Minibinder designs against a Ni,Fe-hydrogenase maturation factor

The target was a Ni,Fe-hydrogenase maturation factor from Bacteria candidate phyla.

Target sequence: MTSNGLLPDLTSGIVIIGIGNLLLKDEGVGVHIIRELEKTTLPEDVSLIDAGTATLDALQMLGNVEKLIVIDAVKGGGKPGTVYKFKPEDIISGDVASISLHQLGFMEALSIVERTGKSFKDITIIGVEPKEIVSGMELSPEIARKIPEIIKLIKKTIREK

Starting binder sequence: MIELTEEQKAVVREAARRYPGDLVAMVLYVYAKAMAADLPEEEAEEYIKSAIFLNKEIRKANQ

Backbone model:
Amino acid sequence: MTSNGLLPDLTSGIVIIGIGNLLLKDEGVGVHIIRELEKTTLPEDVSLIDAGTATLDALQMLGNVEKLIVIDAVKGGGKPGTVYKFKPEDIISGDVASISLHQLGFMEALSIVERTGKSFKDITIIGVEPKEIVSGMELSPEIARKIPEIIKLIKKTIREK
Amino acid sequence: MIELTEEQKAVVREAARRYPGDLVAMVLYVYAKAMAADLPEEEAEEYIKSAIFLNKEIRKANQ
């Protein structure tokens, strides 16, 4: 049985990447969501990647992916647990005051990988507003309660053309 | 917004020269320099915000 958390070979299809540090409570939300998705039924062309804090390495192992869904903690100014859905270009073209180094790091990793000839034509970021980014292995209760809603949103995003 | 040092202004002008009309590439160039300089997170964010503003002024001056 192949774990959906294993990195895929250079294949086409839909890839869902969870980013974050499991050791920093809500910063690990992307990885926690990957672990929850592994417990569900997904279409055969969907691969799950637990990137942890190694985002560049994870992106470098992908082929020409038709759809890339990235799950991460995002400080967008909302209440803890707010769920955002946006495109990578929105990170810079949005309000200048909202620019964050964390999101720019993801953009840099994308840029590096795309310069090697890879193409990611359909990238969606699903962000979750953190409550606590401090030492700890568990999500804040507020964030943990949002997981079912976030999984529904991911599954809907998989079906979008 | 922060007053950029002369070294930081030079970085922004070089980024704007290398990537004319490509805001994303310009920003990522400055981002890489900020990370290489090991700036505190808040300082690096303000640097990048100021870089975007200066790039806009450079673009206007060239028109």

All structures and outcomes described here were computed, and none was confirmed by experiment.

The first candidate carried the binder mutations M1F/A36G/F53K, at positions with no steady target contact. It was a better predicted binder and became the template. F1, in the N-terminal loop, rested against target V96, as did binder I52, while G36 and K53 made no lasting contact. Covering the hydrophobic valine may have helped, though no mutation was tested alone.

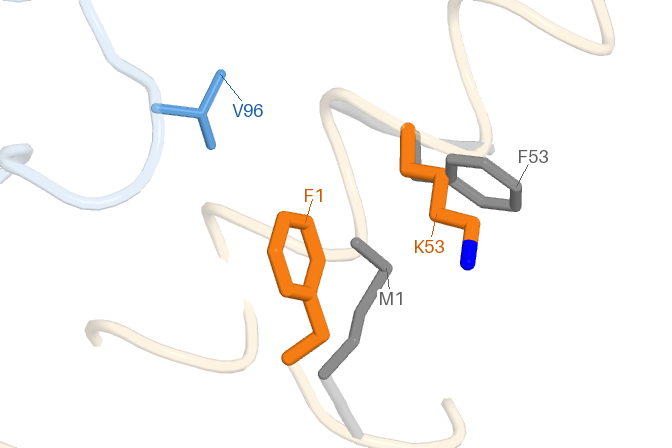
M1F and F53K with target V96, showing old side chains in gray, new ones in orange and target residues in blue. The close-ups each come from a single predicted structure, whose polar contacts are dashed; the text goes by what most predictions agree on, which may be fewer bonds.

L28I/E45A/K49L changed both contacting helices. In helix 2, L28 had lain against target M107 and E108. In helix 3, E45 had touched target S100 and L101 and K49 target V96 and A97, and they hydrogen-bonded to the L101 and A97 backbones, respectively. The predicted loss was large, and the binder could not be placed reliably. Alanine and leucine side chains cannot form those bonds, a plausible cause.

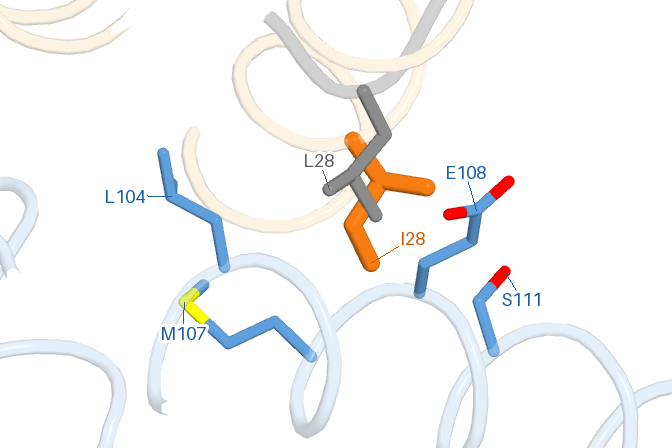
L28I with target L104, M107, E108 and S111.

I48V/R59M shortened a helix 3 residue touching target L104 and replaced an arginine outside the interface. Predicted binding was essentially unchanged, and the template stayed. Valine still reached L104, and binder K49 picked up target I99, so the extra carbon of isoleucine seemed dispensable.

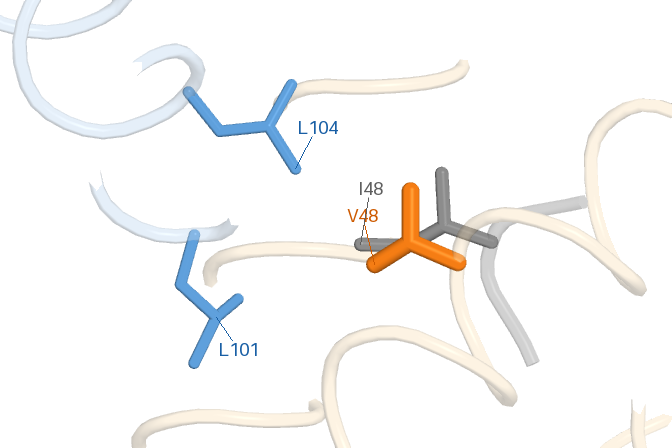
I48V with target L101 and L104.

V24A/E45M trimmed the helix 2 valine beside target I92 and replaced the glutamate bonded to the target L101 backbone. This was a poorer predicted binder, with an uncertain placement. Either reduced hydrophobic contact or the missing hydrogen bond could have been responsible.

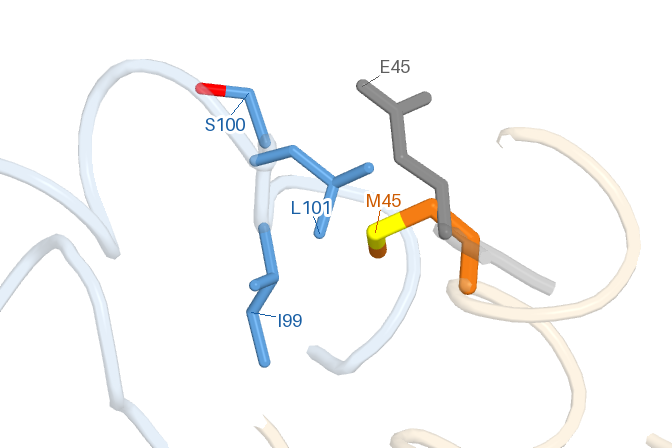
E45M with target I99, S100 and L101.

V24K/I48V/R59M combined the earlier helix 3 pair with a lysine in place of the valine touching target I92. A predicted gain made this the template. K24 only grazed target I92, M107 and E114, and V48 stayed against target L104. Since the pair alone had been neutral, V24K was the likely source, perhaps through attraction to the acidic E114, although no salt bridge appeared.

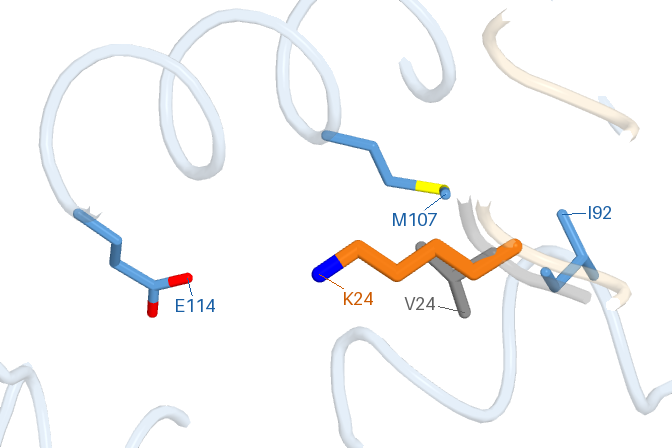
V24K with target I92, M107 and E114.

E41S/E45W/K49Q altered one face of helix 3, where E41 had touched target L101 and E45 and K49 had bonded to the target backbone. The mutations were expected to hurt badly, and no dependable complex emerged. A bulky tryptophan and an uncharged glutamine probably could not reproduce those bonds.

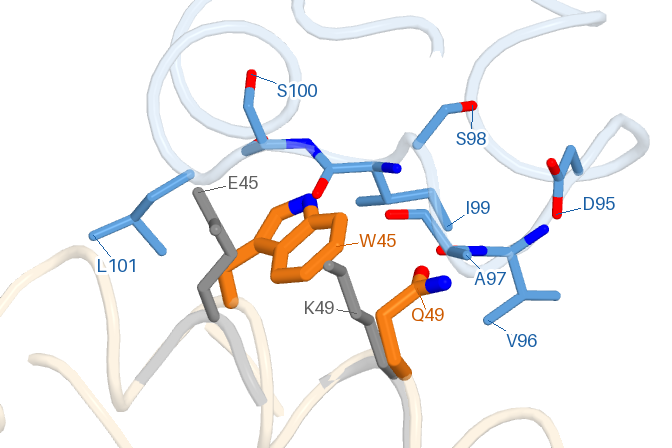
E45W and K49Q laid onto the earlier design's pose, with target V96, A97, S100 and L101.

L23A/L28I/Y31F stayed within helix 2. L23 had contacted target I92, L28 target M107 and E108, and Y31 target L101, L104, G105 and E108. The result was a predicted loss. F31 kept the tyrosine's partners, but A23 scarcely reached I92 and I28 lost M107. Thinner hydrophobic contact was a likelier cause than the missing hydroxyl.

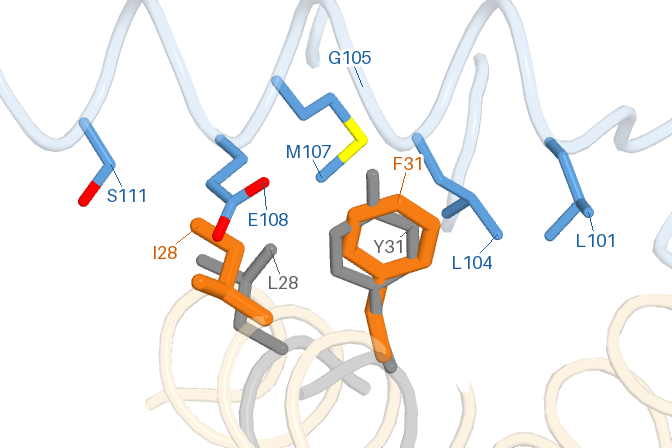
Y31F and L28I with target L101, L104, G105, M107 and E108.

P40S/N55L changed a loop proline and a helix 3 asparagine, neither in steady contact with the target. The candidate was a much better predicted binder and took over as the template. Neither new residue joined the interface, but binder F1 gained target A97, V48 gained target L101 and I52 gained target I99, while binder E41 and A44 eased away from L101. The effect appeared indirect, possibly a reseating of helix 3, where leucine favors helical structure more than asparagine does.

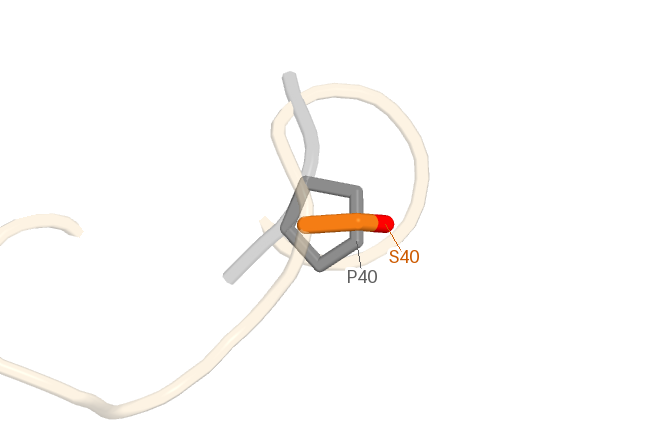
P40S, with no target residue close enough to be drawn.

In V27Y/Y31N/E41F, the old residues had been touching target I92 (V27), lying across target L101, L104, G105 and E108 (Y31) and brushing L101 (E41). A large predicted loss followed, with no reliable binding mode. Asparagine could hardly cover the surface the ring had, and tyrosine may have crowded I92.

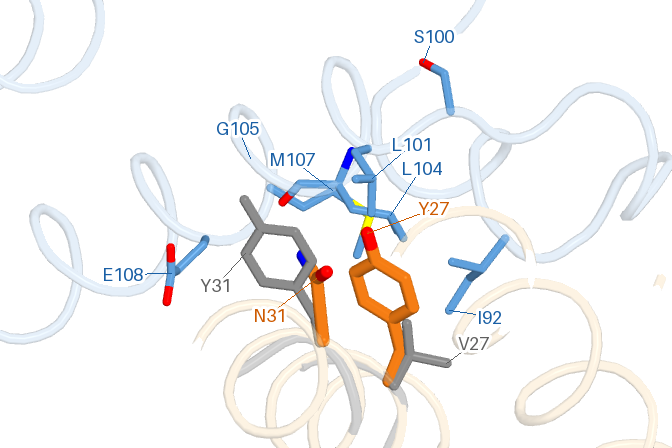
Y31N and V27Y laid onto the earlier design's pose, with target I92, L101, L104 and E108.

L23F/E45R/K53I replaced the leucine on target I92, the glutamate bonded to target L101 and a lysine grazing target V96. It made little predicted difference and was not kept. F23 held I92, I53 met V96, and R45 touched L101 while bonding to the target A97 backbone. Binder K49 lost its own bond to A97, and binder M35 and V48 lost target L101 and L104, respectively. Gains and losses may have cancelled.

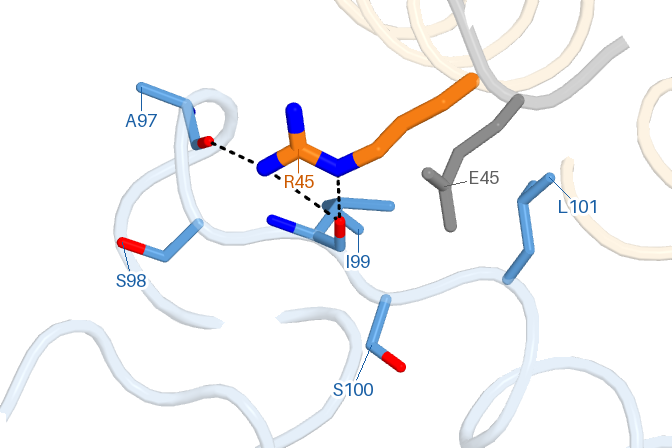
E45R with target A97, S100 and L101.

A44K/E45Y/K49F changed an alanine at the edge of target L101 and the residues bonded to the target L101 and A97 backbones. This was a far poorer predicted binder. Y45 touched L101 and F49 target V96, but both bonds vanished, K44 found no partner, and binder F1, V48 and I52 lost contacts. Aromatic bulk apparently did not substitute for polar anchoring.

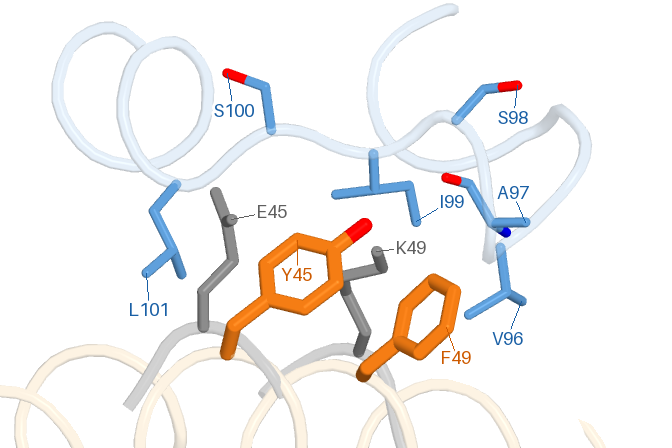
K49F and E45Y with target V96, A97, S100 and L101.

D22S/E45W/K49Q revisited the backbone-bonding pair, along with a loop aspartate that made no steady contact. Again the predicted loss was large. W45 lay against target L101 and Q49 against target V96, neither with a hydrogen bond, and S22 stayed clear. The repeat with a different third mutation pointed to E45W/K49Q as the cause.

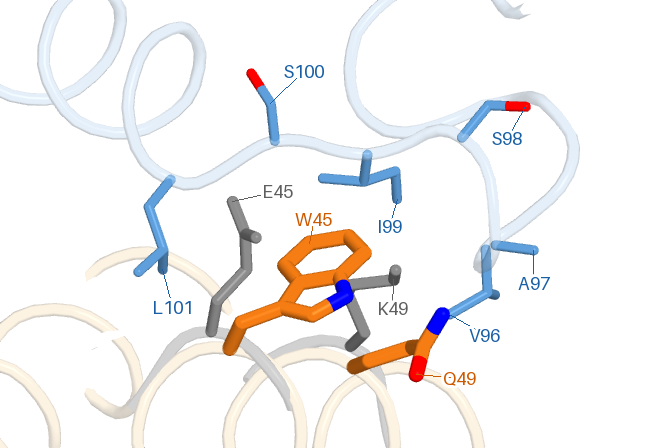
E45W and K49Q with target V96, A97, S100 and L101.

F1M/K56E restored the original methionine where F1 had covered target V96 and A97. It also reversed the charge of K56 in helix 3, which had touched V96 and bonded to the backbones of target I92 and G94. These mutations were expected to hurt severely. M1 kept only V96, E56 merely brushed I92 and V96, and binder I52 lost V96. Glutamate cannot donate hydrogen bonds to carbonyls as lysine can, though losing the ring may also have mattered.

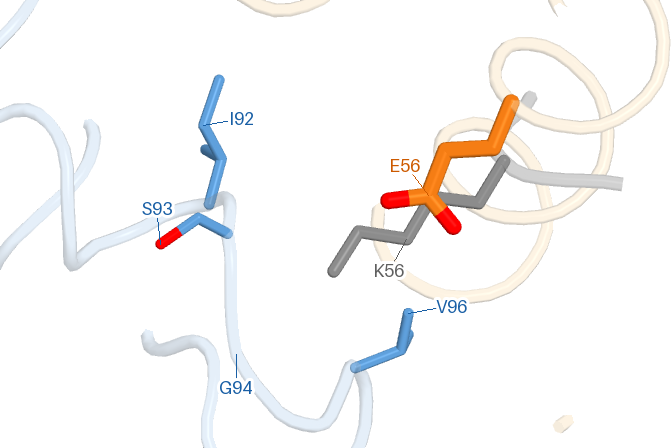
K56E with target I92, S93, G94 and V96.

L28M/Y31R/E45Y replaced the leucine on target M107 and E108, the ring over target L101 and L104, and the glutamate bonded to L101. The candidate was a much poorer predicted binder, and its position was unresolved. Putting a charge over the leucines while removing the glutamate probably disrupted neighboring anchors together.

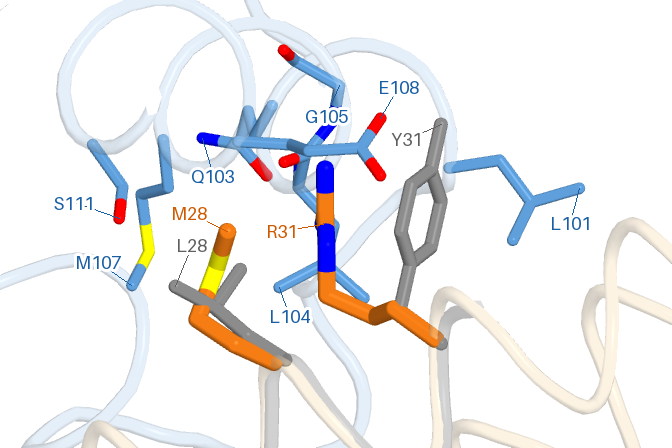
Y31R and L28M laid onto the earlier design's pose, with target L101, L104, M107 and E108.

A32P/A44E/K49P changed alanines lightly touching target E108 and L101, respectively, and the lysine bonded to target A97. It gave a large predicted loss and no trustworthy complex. Prolines within helices 2 and 3 likely distorted the binder itself, besides removing the lysine's bond.

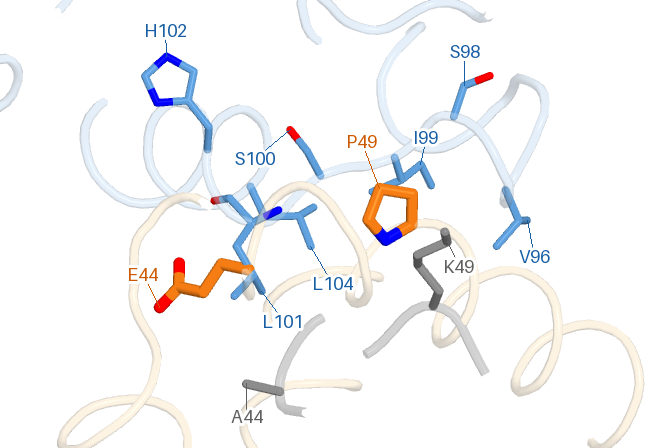
K49P and A44E laid onto the earlier design's pose, with target V96, S100, L101 and L104.

K24R/Y31H/A44I altered the lysine now resting on target M107, the tyrosine spanning target L101 to E108, and the alanine near L101. The combination was expected to hurt. R24 formed a salt bridge with target E114 and I44 reached L101, but H31 retained only target L104. Binder M35 and V48 also lost L101, and binder E45 lost target S100. Poorer coverage by the smaller, more polar ring seemed to outweigh the additions.

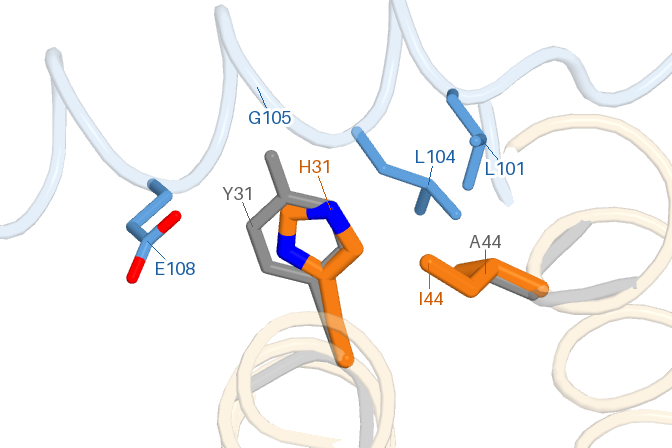
Y31H and A44I with target L101, L104, G105 and E108.

L23R/E41A/E45Y replaced the leucine against target I92 and the glutamates beside target L101, E41 marginal and E45 hydrogen-bonded. Predicted binding fell sharply, and the placement was unreliable. Arginine was probably a poor partner for I92, and tyrosine at 45 had already appeared in other large losses.

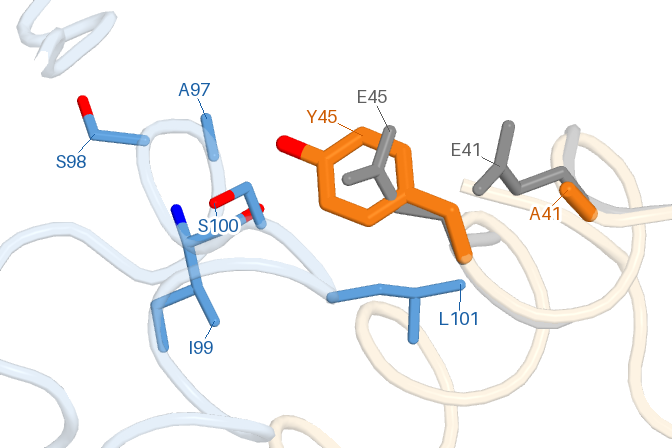
E45Y and E41A laid onto the earlier design's pose, with target A97, S100 and L101.

L23Y/L28V/E45M changed the leucines on target I92 and on target M107 and E108, plus the glutamate bonded to target L101. It was a poorer predicted binder. Y23 touched I92 and bonded to its backbone, but binder K56 lost its bond there. V28 kept both partners, M45 touched L101 without bonding, and binder M35 and V48 lost L101 and target L104, respectively. The new bond apparently did not make up for these losses.

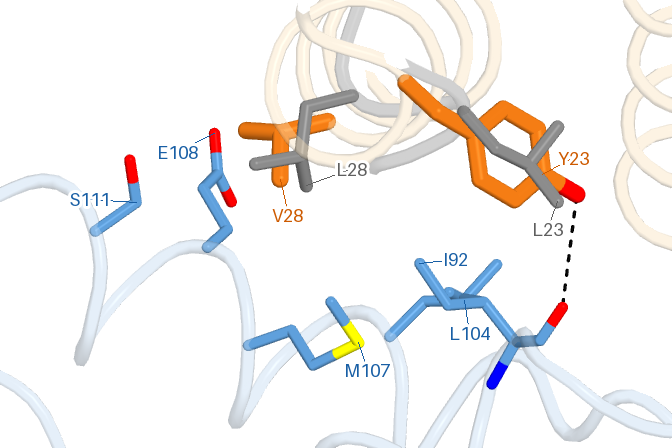
L28V and L23Y with target I92, L104, M107 and E108.

The best design was therefore the template reached with P40S/N55L, carrying M1F/V24K/A36G/P40S/I48V/F53K/N55L/R59M overall. It was a far better predicted binder than the start, with a confidently modelled interface.

Final binder sequence: FIELTEEQKAVVREAARRYPGDLKAMVLYVYAKAMGADLSEEEAEEYVKSAIKLLKEIMKANQ

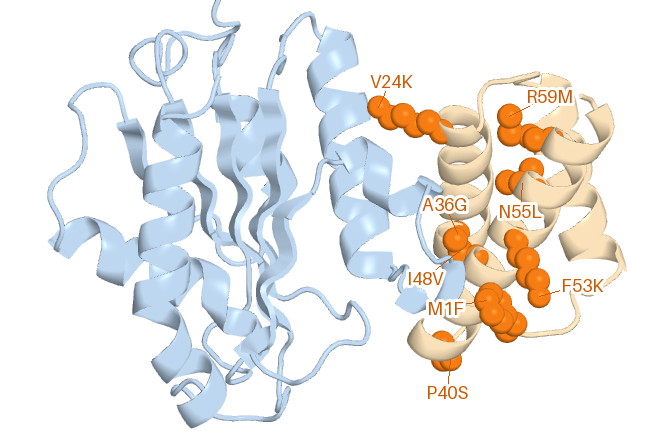
The final complex, with the target pale blue, the binder pale orange and side chains that differ from the start as orange spheres.

The predictions favored hydrophobic cover for the target's nonpolar side chains: binder L23 and V27 on I92, L28 on M107, F1 and I52 around V96, and Y31, M35 and V48 over L101 and L104. Position 31 appeared to need a large aromatic ring, while 48 accepted valine or isoleucine. Lysine was favored at 24, near target M107 and E114, and S40 with L55 helped from outside the interface.

They also favored polar side chains that bond to the target backbone: binder E45 to L101, K49 to A97, and K56 to I92 and G94. Every candidate replacing E45 with a nonpolar or aromatic residue, or changing K49 or K56, was a predicted loss, whereas the one with R45 bonded to the backbone and held level. Since mutations came in groups, individual blame remained uncertain, but the predictions argued against trading these bonds for bulk, shrinking or charging position 23, putting small or charged residues at 31, and placing proline inside the helices.